Mutating a minibinder against a bacterial HPr protein

The target is a bacterial HPr family phosphocarrier protein: MEHITESVLIQNKFGLHARAASVFVHTAARFSSEIKIGRNGDNDFVNGKSILGVLCMAVSPGNKIIIRAIGKDARVAMDALIELVNNKFGEEE

The starting minibinder is: SIRAEIAKLKRMLRRLKINLEQLKEDYEEAVENDSDEAPMFGATVEELEEIIEEIEEEIEELEEALQ

Modelled complex:
């Protein structure tokens, strides 16, 4: 069972809200691994496959999030999610 | 306390409603442009609408318990 934790900077214009949150949640749902996310420095993690959880984090641009992936495909899941965040969720800004 | 829980749920509700309105705009744009993302946004809108309704019902129950 792989247990991977990575930190990534939120760079898109609106942060992890609305469209970006939906894209994140649906991307995470493609993998069997458990996905958890939290704000940098927090002990509280939310289910990264839950739109309610992700939206309640209210992460603004310029802030880092911590992603945890636990499962057989954790590395593939993590790589996909990091790429998504770094590509600004497919947004131009 | 019941009052504190109501206040917490109301803050959450405000945040969710703002995101719902933005996502509805994203959905309408995706539909207009024949984007492959439209079904994903539509499903998320429906899920958020259900969640909001559940939270509104919880607030009503807590407000009734307060009386």
């Amino acid at each position: 069972m792989e247990h991977i934790t990575e930190s990534v900077l939120i760079q898109n214009k609106f942060g992890l809200h609305a469209r970006a949150a939906s894209v994140f949640v649906h991307t995470a749902a493609r993998f069997s691994s458990e996905i958890k996310i939290g704000r940098n420095g927090d002990n509280d993690f939310v289910n990264g496959k839950s739109i309610l959880g992700v939206l309640c984090m209210a992460v603004s641009p310029g802030n880092k999030i911590i992603i945890r992936a636990i499962g057989k495909d954790a590395r593939v899941a993590m790589d996909a999610l990091i790429e998504l965040v770094n590509n600004k969720f497919g947004e131009e800004e | 306390s019941i009052r504190a829980e109501i206040a917490k749920l109301k803050r959450m509700l405000r945040r969710l409603k703002i995101n719902l309105e933005q996502l509805k705009e994203d959905y309408e744009e995706a539909v207009e442009n024949d984007s492959d993302e439209a079904p994903m946004f539509g499903a998320t809108v429906e899920e958020l609408e259900e969640i909001i309704e559940e939270i509104e019902e919880e607030i009503e129950e807590l407000e009734e318990a307060l009386q």

All structures and binding effects described here, however plausible, are computed predictions and have not been measured.

The first candidate carries L13R, and predicted affinity is essentially unchanged. Position 13, in the binder's first helix, makes no lasting contact with the target as either leucine or arginine, which probably explains why trading a hydrophobic side chain for a charged one matters so little. The starting sequence remains the working design, the one on which new mutations are made.

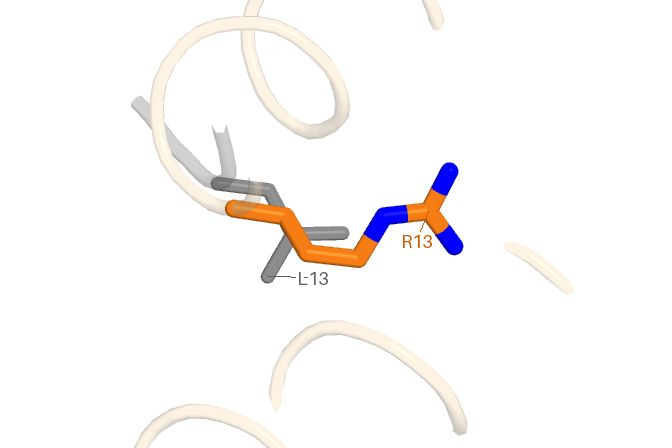
L13R has no target residue near enough to draw; close-ups show the old side chain in gray, the new one in orange and any target residues in blue. Here and below, any dashes link polar atoms that lie close in one sampled model; the discussion ignores those that don't recur across predictions.

The next candidate combines M40G, E47N, L48I and I51L, all in the second helix, and predicted affinity falls sharply. In the working design, binder M40 rests on target V23 and H26, while binder E47, L48 and I51 together cover a hydrophobic patch formed by target I51, L52 and L55. The mutant cannot be placed reliably on the target, so its contacts are unknown. Glycine removes a side chain and tends to destabilize helices, but any of the mutations could contribute, and none is kept.

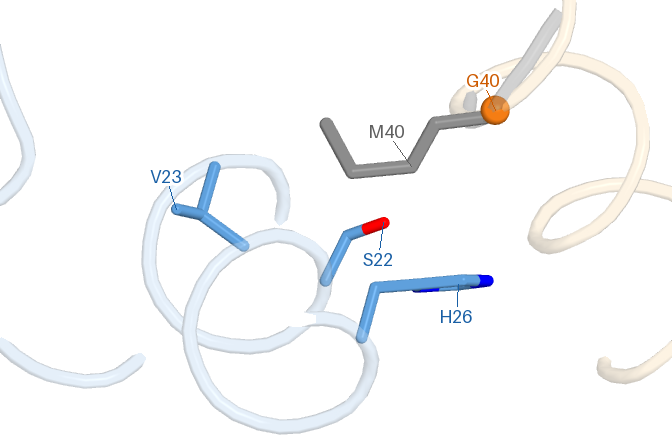
M40G is shown with target S22, V23 and H26, with the candidate overlaid on the working design's pose.

With M40A alone, predicted affinity falls. Alanine still touches target H26 but no longer reaches target V23, which binder F41 now contacts instead. A methyl group probably fills this part of the interface less well than a larger hydrophobic side chain, and the working design keeps its methionine.

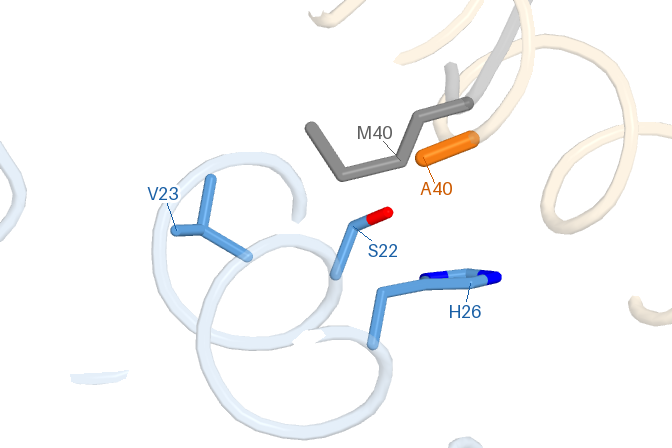
M40A is shown beside target S22, V23 and H26.

When N19Q, D26Y, M40I and E54Q are made together, predicted affinity rises. In the first helix, binder Q19 preserves the asparagine's hydrogen bond to the backbone of target A18 and its contact with target L55, while exchanging packing on target H17 for packing on A18. Binder D26 only grazes target A18 and R19, whereas Y26 lies against target H17 and R19, whose flat side-chain groups are good partners for an aromatic ring.

In the second helix, binder I40 retains the contact with target H26 and leaves target V23 to binder F41, and position 54 has no stable contact before or after. Elsewhere, binder R15 gains a hydrogen bond to the backbone of target L55, while binder M12 loses target C56 and binder L16 loses target L55. The tyrosine is an appealing explanation for the gain, but its effect cannot be separated from the others. All four mutations enter the working design.

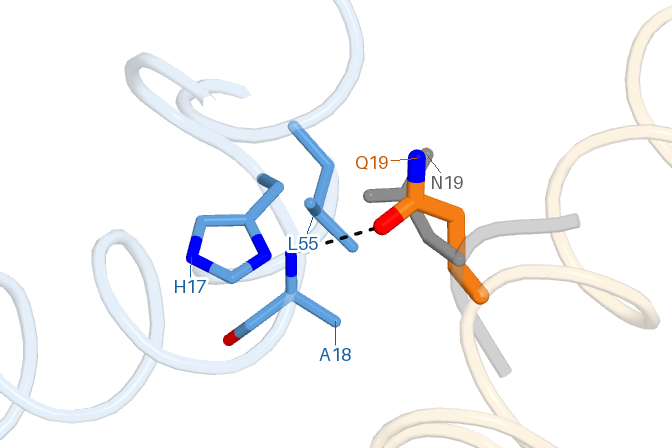
N19Q is shown with target H17, A18 and L55.

T44N, in the second helix, makes predicted affinity fall steeply. In the working design, binder T44 forms hydrogen bonds with target S22 and H26 and packs against target S22 and I51. With asparagine, no dependable bound arrangement emerges. Asparagine can also form hydrogen bonds, but it has a different reach and lacks threonine's methyl group, so this site seems to need a particular shape as well as polarity. T44 stays.

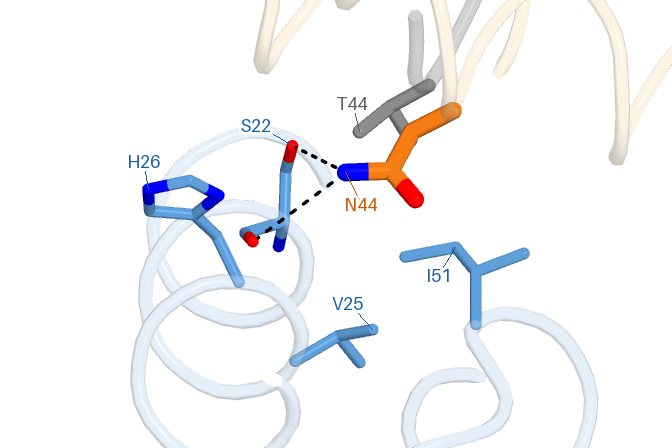
T44N is shown among target S22, V25, H26 and I51.

Predicted affinity rises with R15M, in the first helix. The arginine's hydrogen bond to the backbone of target L55 gives way to methionine packing against target L55 and C56. A flexible, nonpolar side chain plausibly suits these hydrophobic neighbors better than a charged one, which is costly to draw out of water. Giving up a hydrogen bond can thus be a favorable trade, and M15 is carried forward.

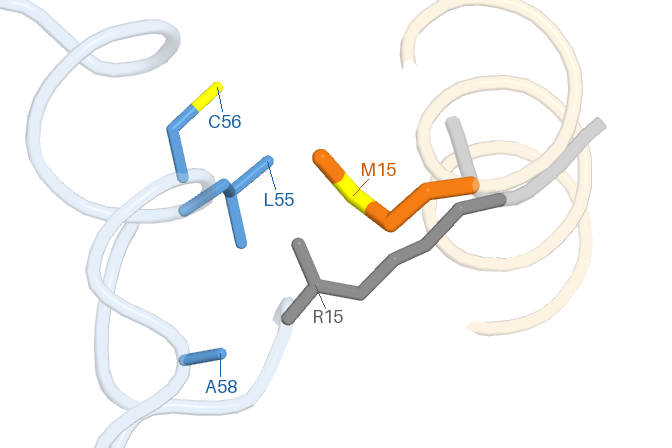
R15M is shown near target L55, C56 and A58.

At the neighboring position, L16W brings a large fall in predicted affinity. Binder L16 touches target L52, and tryptophan extends that contact to target L55 and C56. However, binder M15 loses target C56, binder Q19 loses target L55, and binder L48 loses target I51. The bulky ring appears to make its own contacts at the expense of the surrounding fit, so a mutation has to be judged across the whole interface. Leucine is retained.

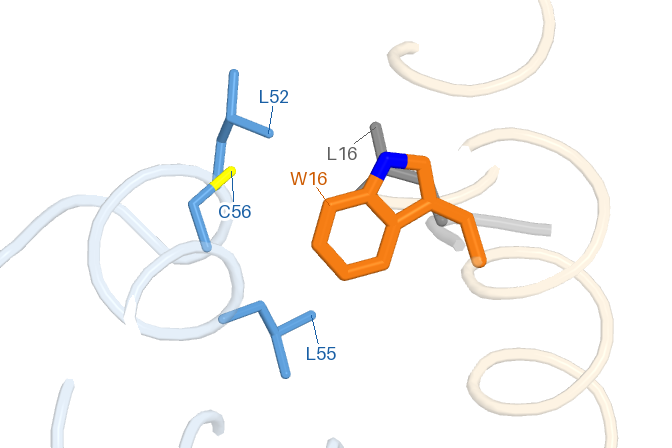
L16W is shown against target L52, L55 and C56.

Another candidate joins L23F in the first helix with I40V, F41L and A43Q in the second, and predicted affinity falls far below that of the working design. Beforehand, binder L23 meets target A18, binder I40 meets target H26, and binder F41 spans target R19, S22 and V23, while binder A43 has no regular partner. The mutant's position on the target is too uncertain to read contacts from. Crowding at 23 or thinner packing at 40 and 41 could be responsible, and the whole set is dropped.

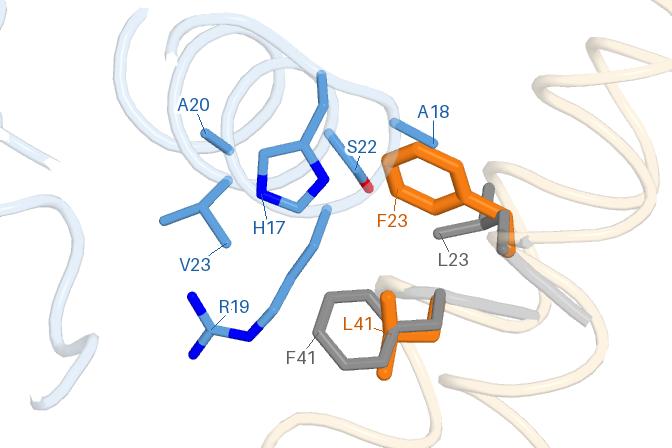
L23F and F41L are shown with target H17, A18, R19, A20, S22 and V23, with the candidate superimposed on the working design's pose.

I18A, in the binder's first helix, leaves predicted affinity about where it was. Neither isoleucine nor alanine engages the target consistently here, so shortening the side chain apparently takes nothing from the interface. The working design keeps I18.

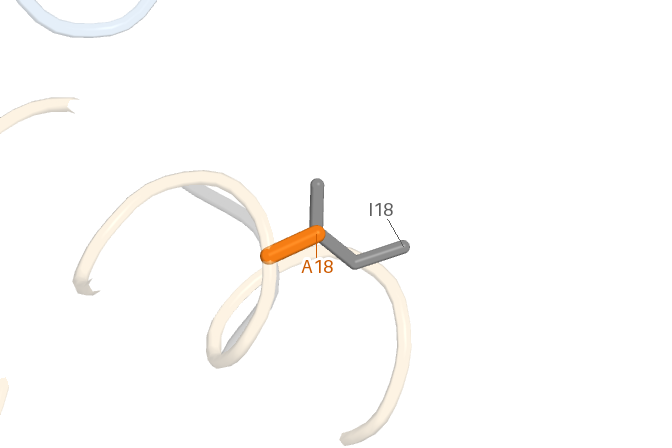
I18A is shown alone, with no target residue close enough to draw.

With Q19L, Y26F, L48A and I51T, spread over both helices, predicted affinity falls a long way. The mutant has no trustworthy bound structure, but the old contacts suggest what is at stake. Leucine cannot make the side-chain hydrogen bond from binder Q19 to target A18, and phenylalanine lacks the hydroxyl of the tyrosine beside target H17 and R19. L48A and I51T reduce the hydrophobic surface facing target I51, L52 and L55. These effects cannot be ranked from one combined candidate, which is set aside.

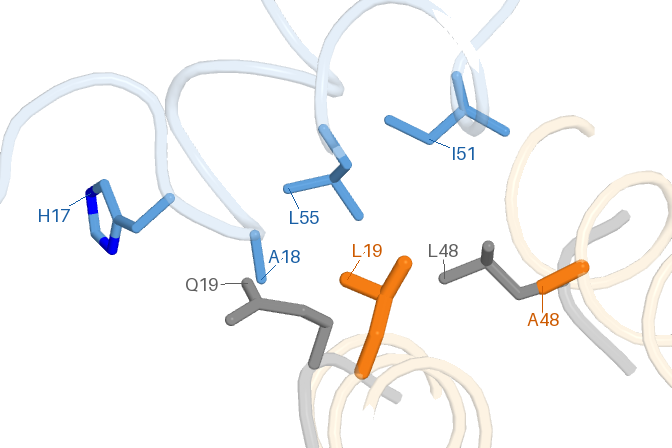
Q19L and L48A are shown with target H17, A18, I51 and L55.

Predicted affinity holds roughly level with E25G. This first-helix position has no persistent target contact with either residue, and whatever glycine costs in helix stability does not show in the outcome. The mutation is not adopted.

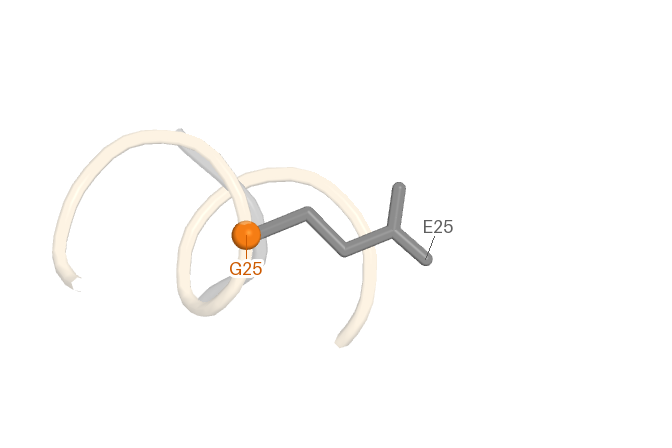
E25G is shown with no target residue in drawing range.

L23V produces no clear change in predicted affinity. Valine sits against target A18 just as leucine does, while binder I40 picks up target S22 and binder E47 loses target I51. A smaller aliphatic side chain seems adequate here, but it offers no evident advantage, and L23 remains.

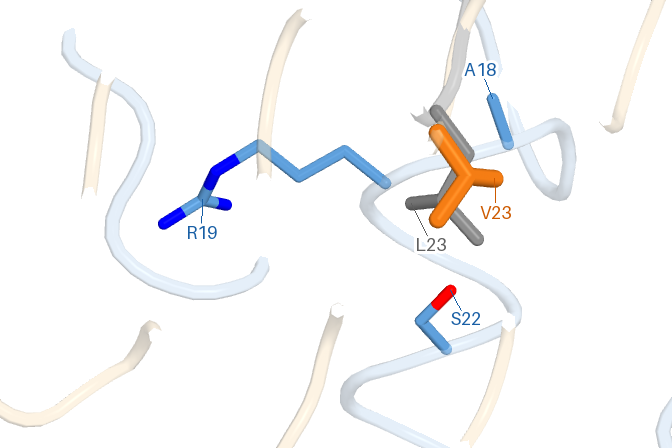
L23V is shown next to target A18, R19 and S22.

For the combination of M12I, Q19W, E37W and E47W, predicted affinity falls heavily. In the working design, binder M12 only brushes target L52 and C56, but binder Q19 hydrogen-bonds to the backbone of target A18, binder E37 forms a salt bridge with target R19, and binder E47 leans on target I51. No reliable placement is found for the mutant. Replacing polar residues with large rings removes the charge pairing and may crowd the interface, although no single mutation can be blamed. The working design is unchanged.

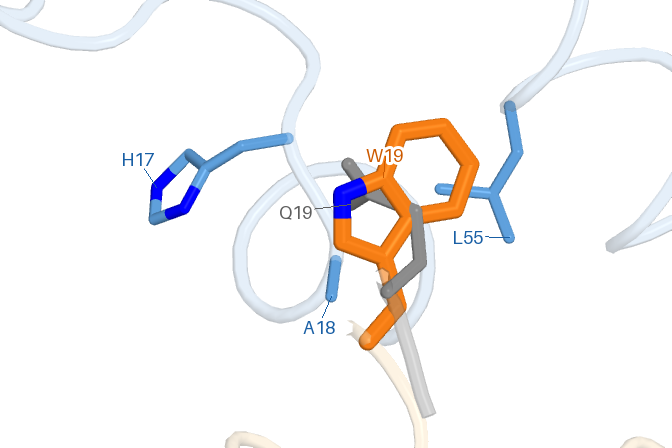
Q19W is shown beside target H17, A18 and L55.

Back in the second helix, I40L makes predicted affinity fall. Leucine keeps the isoleucine's contact with target H26 and adds target S22, so the contacts alone do not explain the loss. The two residues are the same size but branch at different carbons, which suggests that shape matters here. I40 is kept.

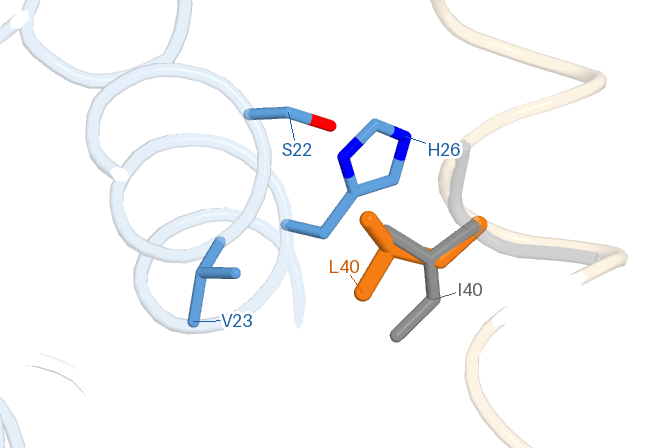
I40L is shown with target S22, V23 and H26.

With I40K at the same position, predicted affinity falls sharply. Lysine touches target H26 just as isoleucine does, so a change of partner is not the explanation. A likely reason is that it brings a positive charge to a spot better suited to nonpolar packing, with no salt bridge to compensate. Isoleucine again stays.

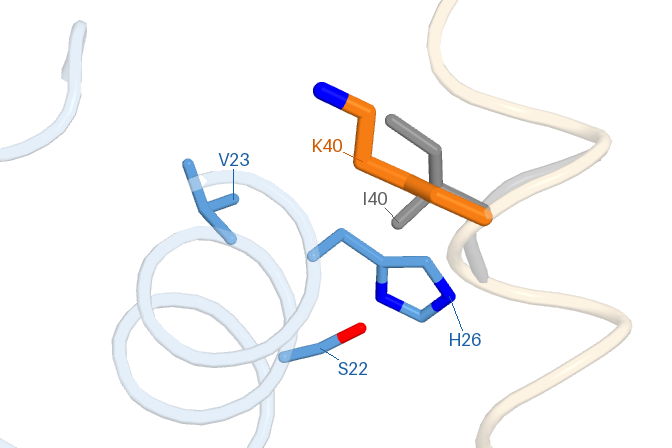
I40K is shown alongside target S22, V23 and H26.

The next candidate carries Q22D in the first helix, and predicted affinity rises. Binder Q22 has no sustained contact with the target, and D22 only just reaches target H17. A carboxylate might interact favorably with the histidine or with the positive charge of nearby target R19, but so faint a contact leaves the cause uncertain. D22 joins the working design.

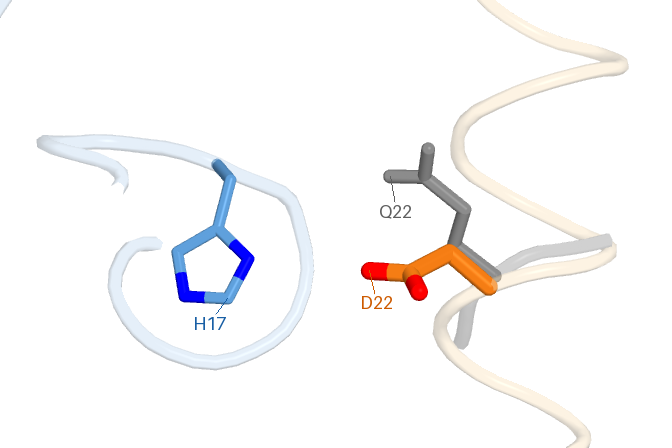
Q22D is shown near target H17.

The best design overall carries R15M, N19Q, Q22D, D26Y, M40I and E54Q. Its predicted affinity is far above that of the starting design, and its interface is modelled with confidence.

Its sequence is: SIRAEIAKLKRMLRMLKIQLEDLKEYYEEAVENDSDEAPIFGATVEELEEIIEQIEEEIEELEEALQ

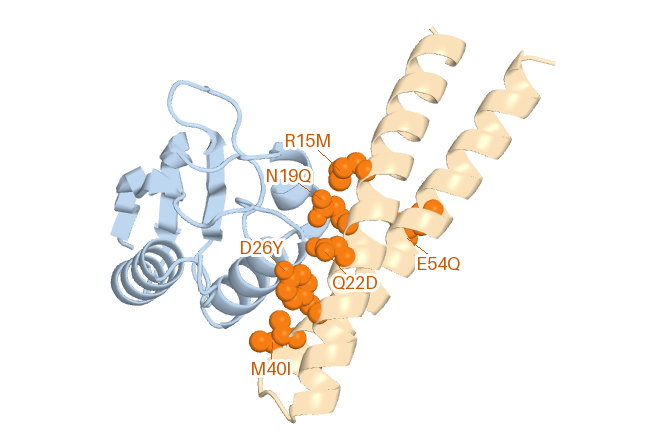
The whole final complex is shown with the target in pale blue, the binder in pale orange and the side chains that differ from the start as orange spheres.

Against this target, the predictions favor a binder that covers target I51, L52, L55 and C56 with medium-sized nonpolar side chains. Binder M12, M15, L16, L48 and I51 do this, with E47 also resting on target I51, and methionine is preferred to arginine at 15. Around target H17, A18 and R19, the favored design uses a side-chain amide at binder position 19 to bond to the backbone, an aliphatic residue at 23, aromatic rings at 26 and 41, aspartate at 22 and a salt-bridging glutamate at 37. The support for 19, 26, 37, 41, 47, 48 and 51, and also for 12, comes only from modelled contacts and combined mutations.

Facing target S22 and H26, the predictions favor a compact, hydrogen-bonding threonine at binder position 44 and a well-fitting hydrophobic residue at 40, where isoleucine outperforms leucine and methionine outperforms alanine. They argue against lysine at 40, asparagine at 44, tryptophan at 16 and wholesale replacement of the central contacts, and they show little to gain from the mutations tried at the noncontacting positions 13, 18 and 25.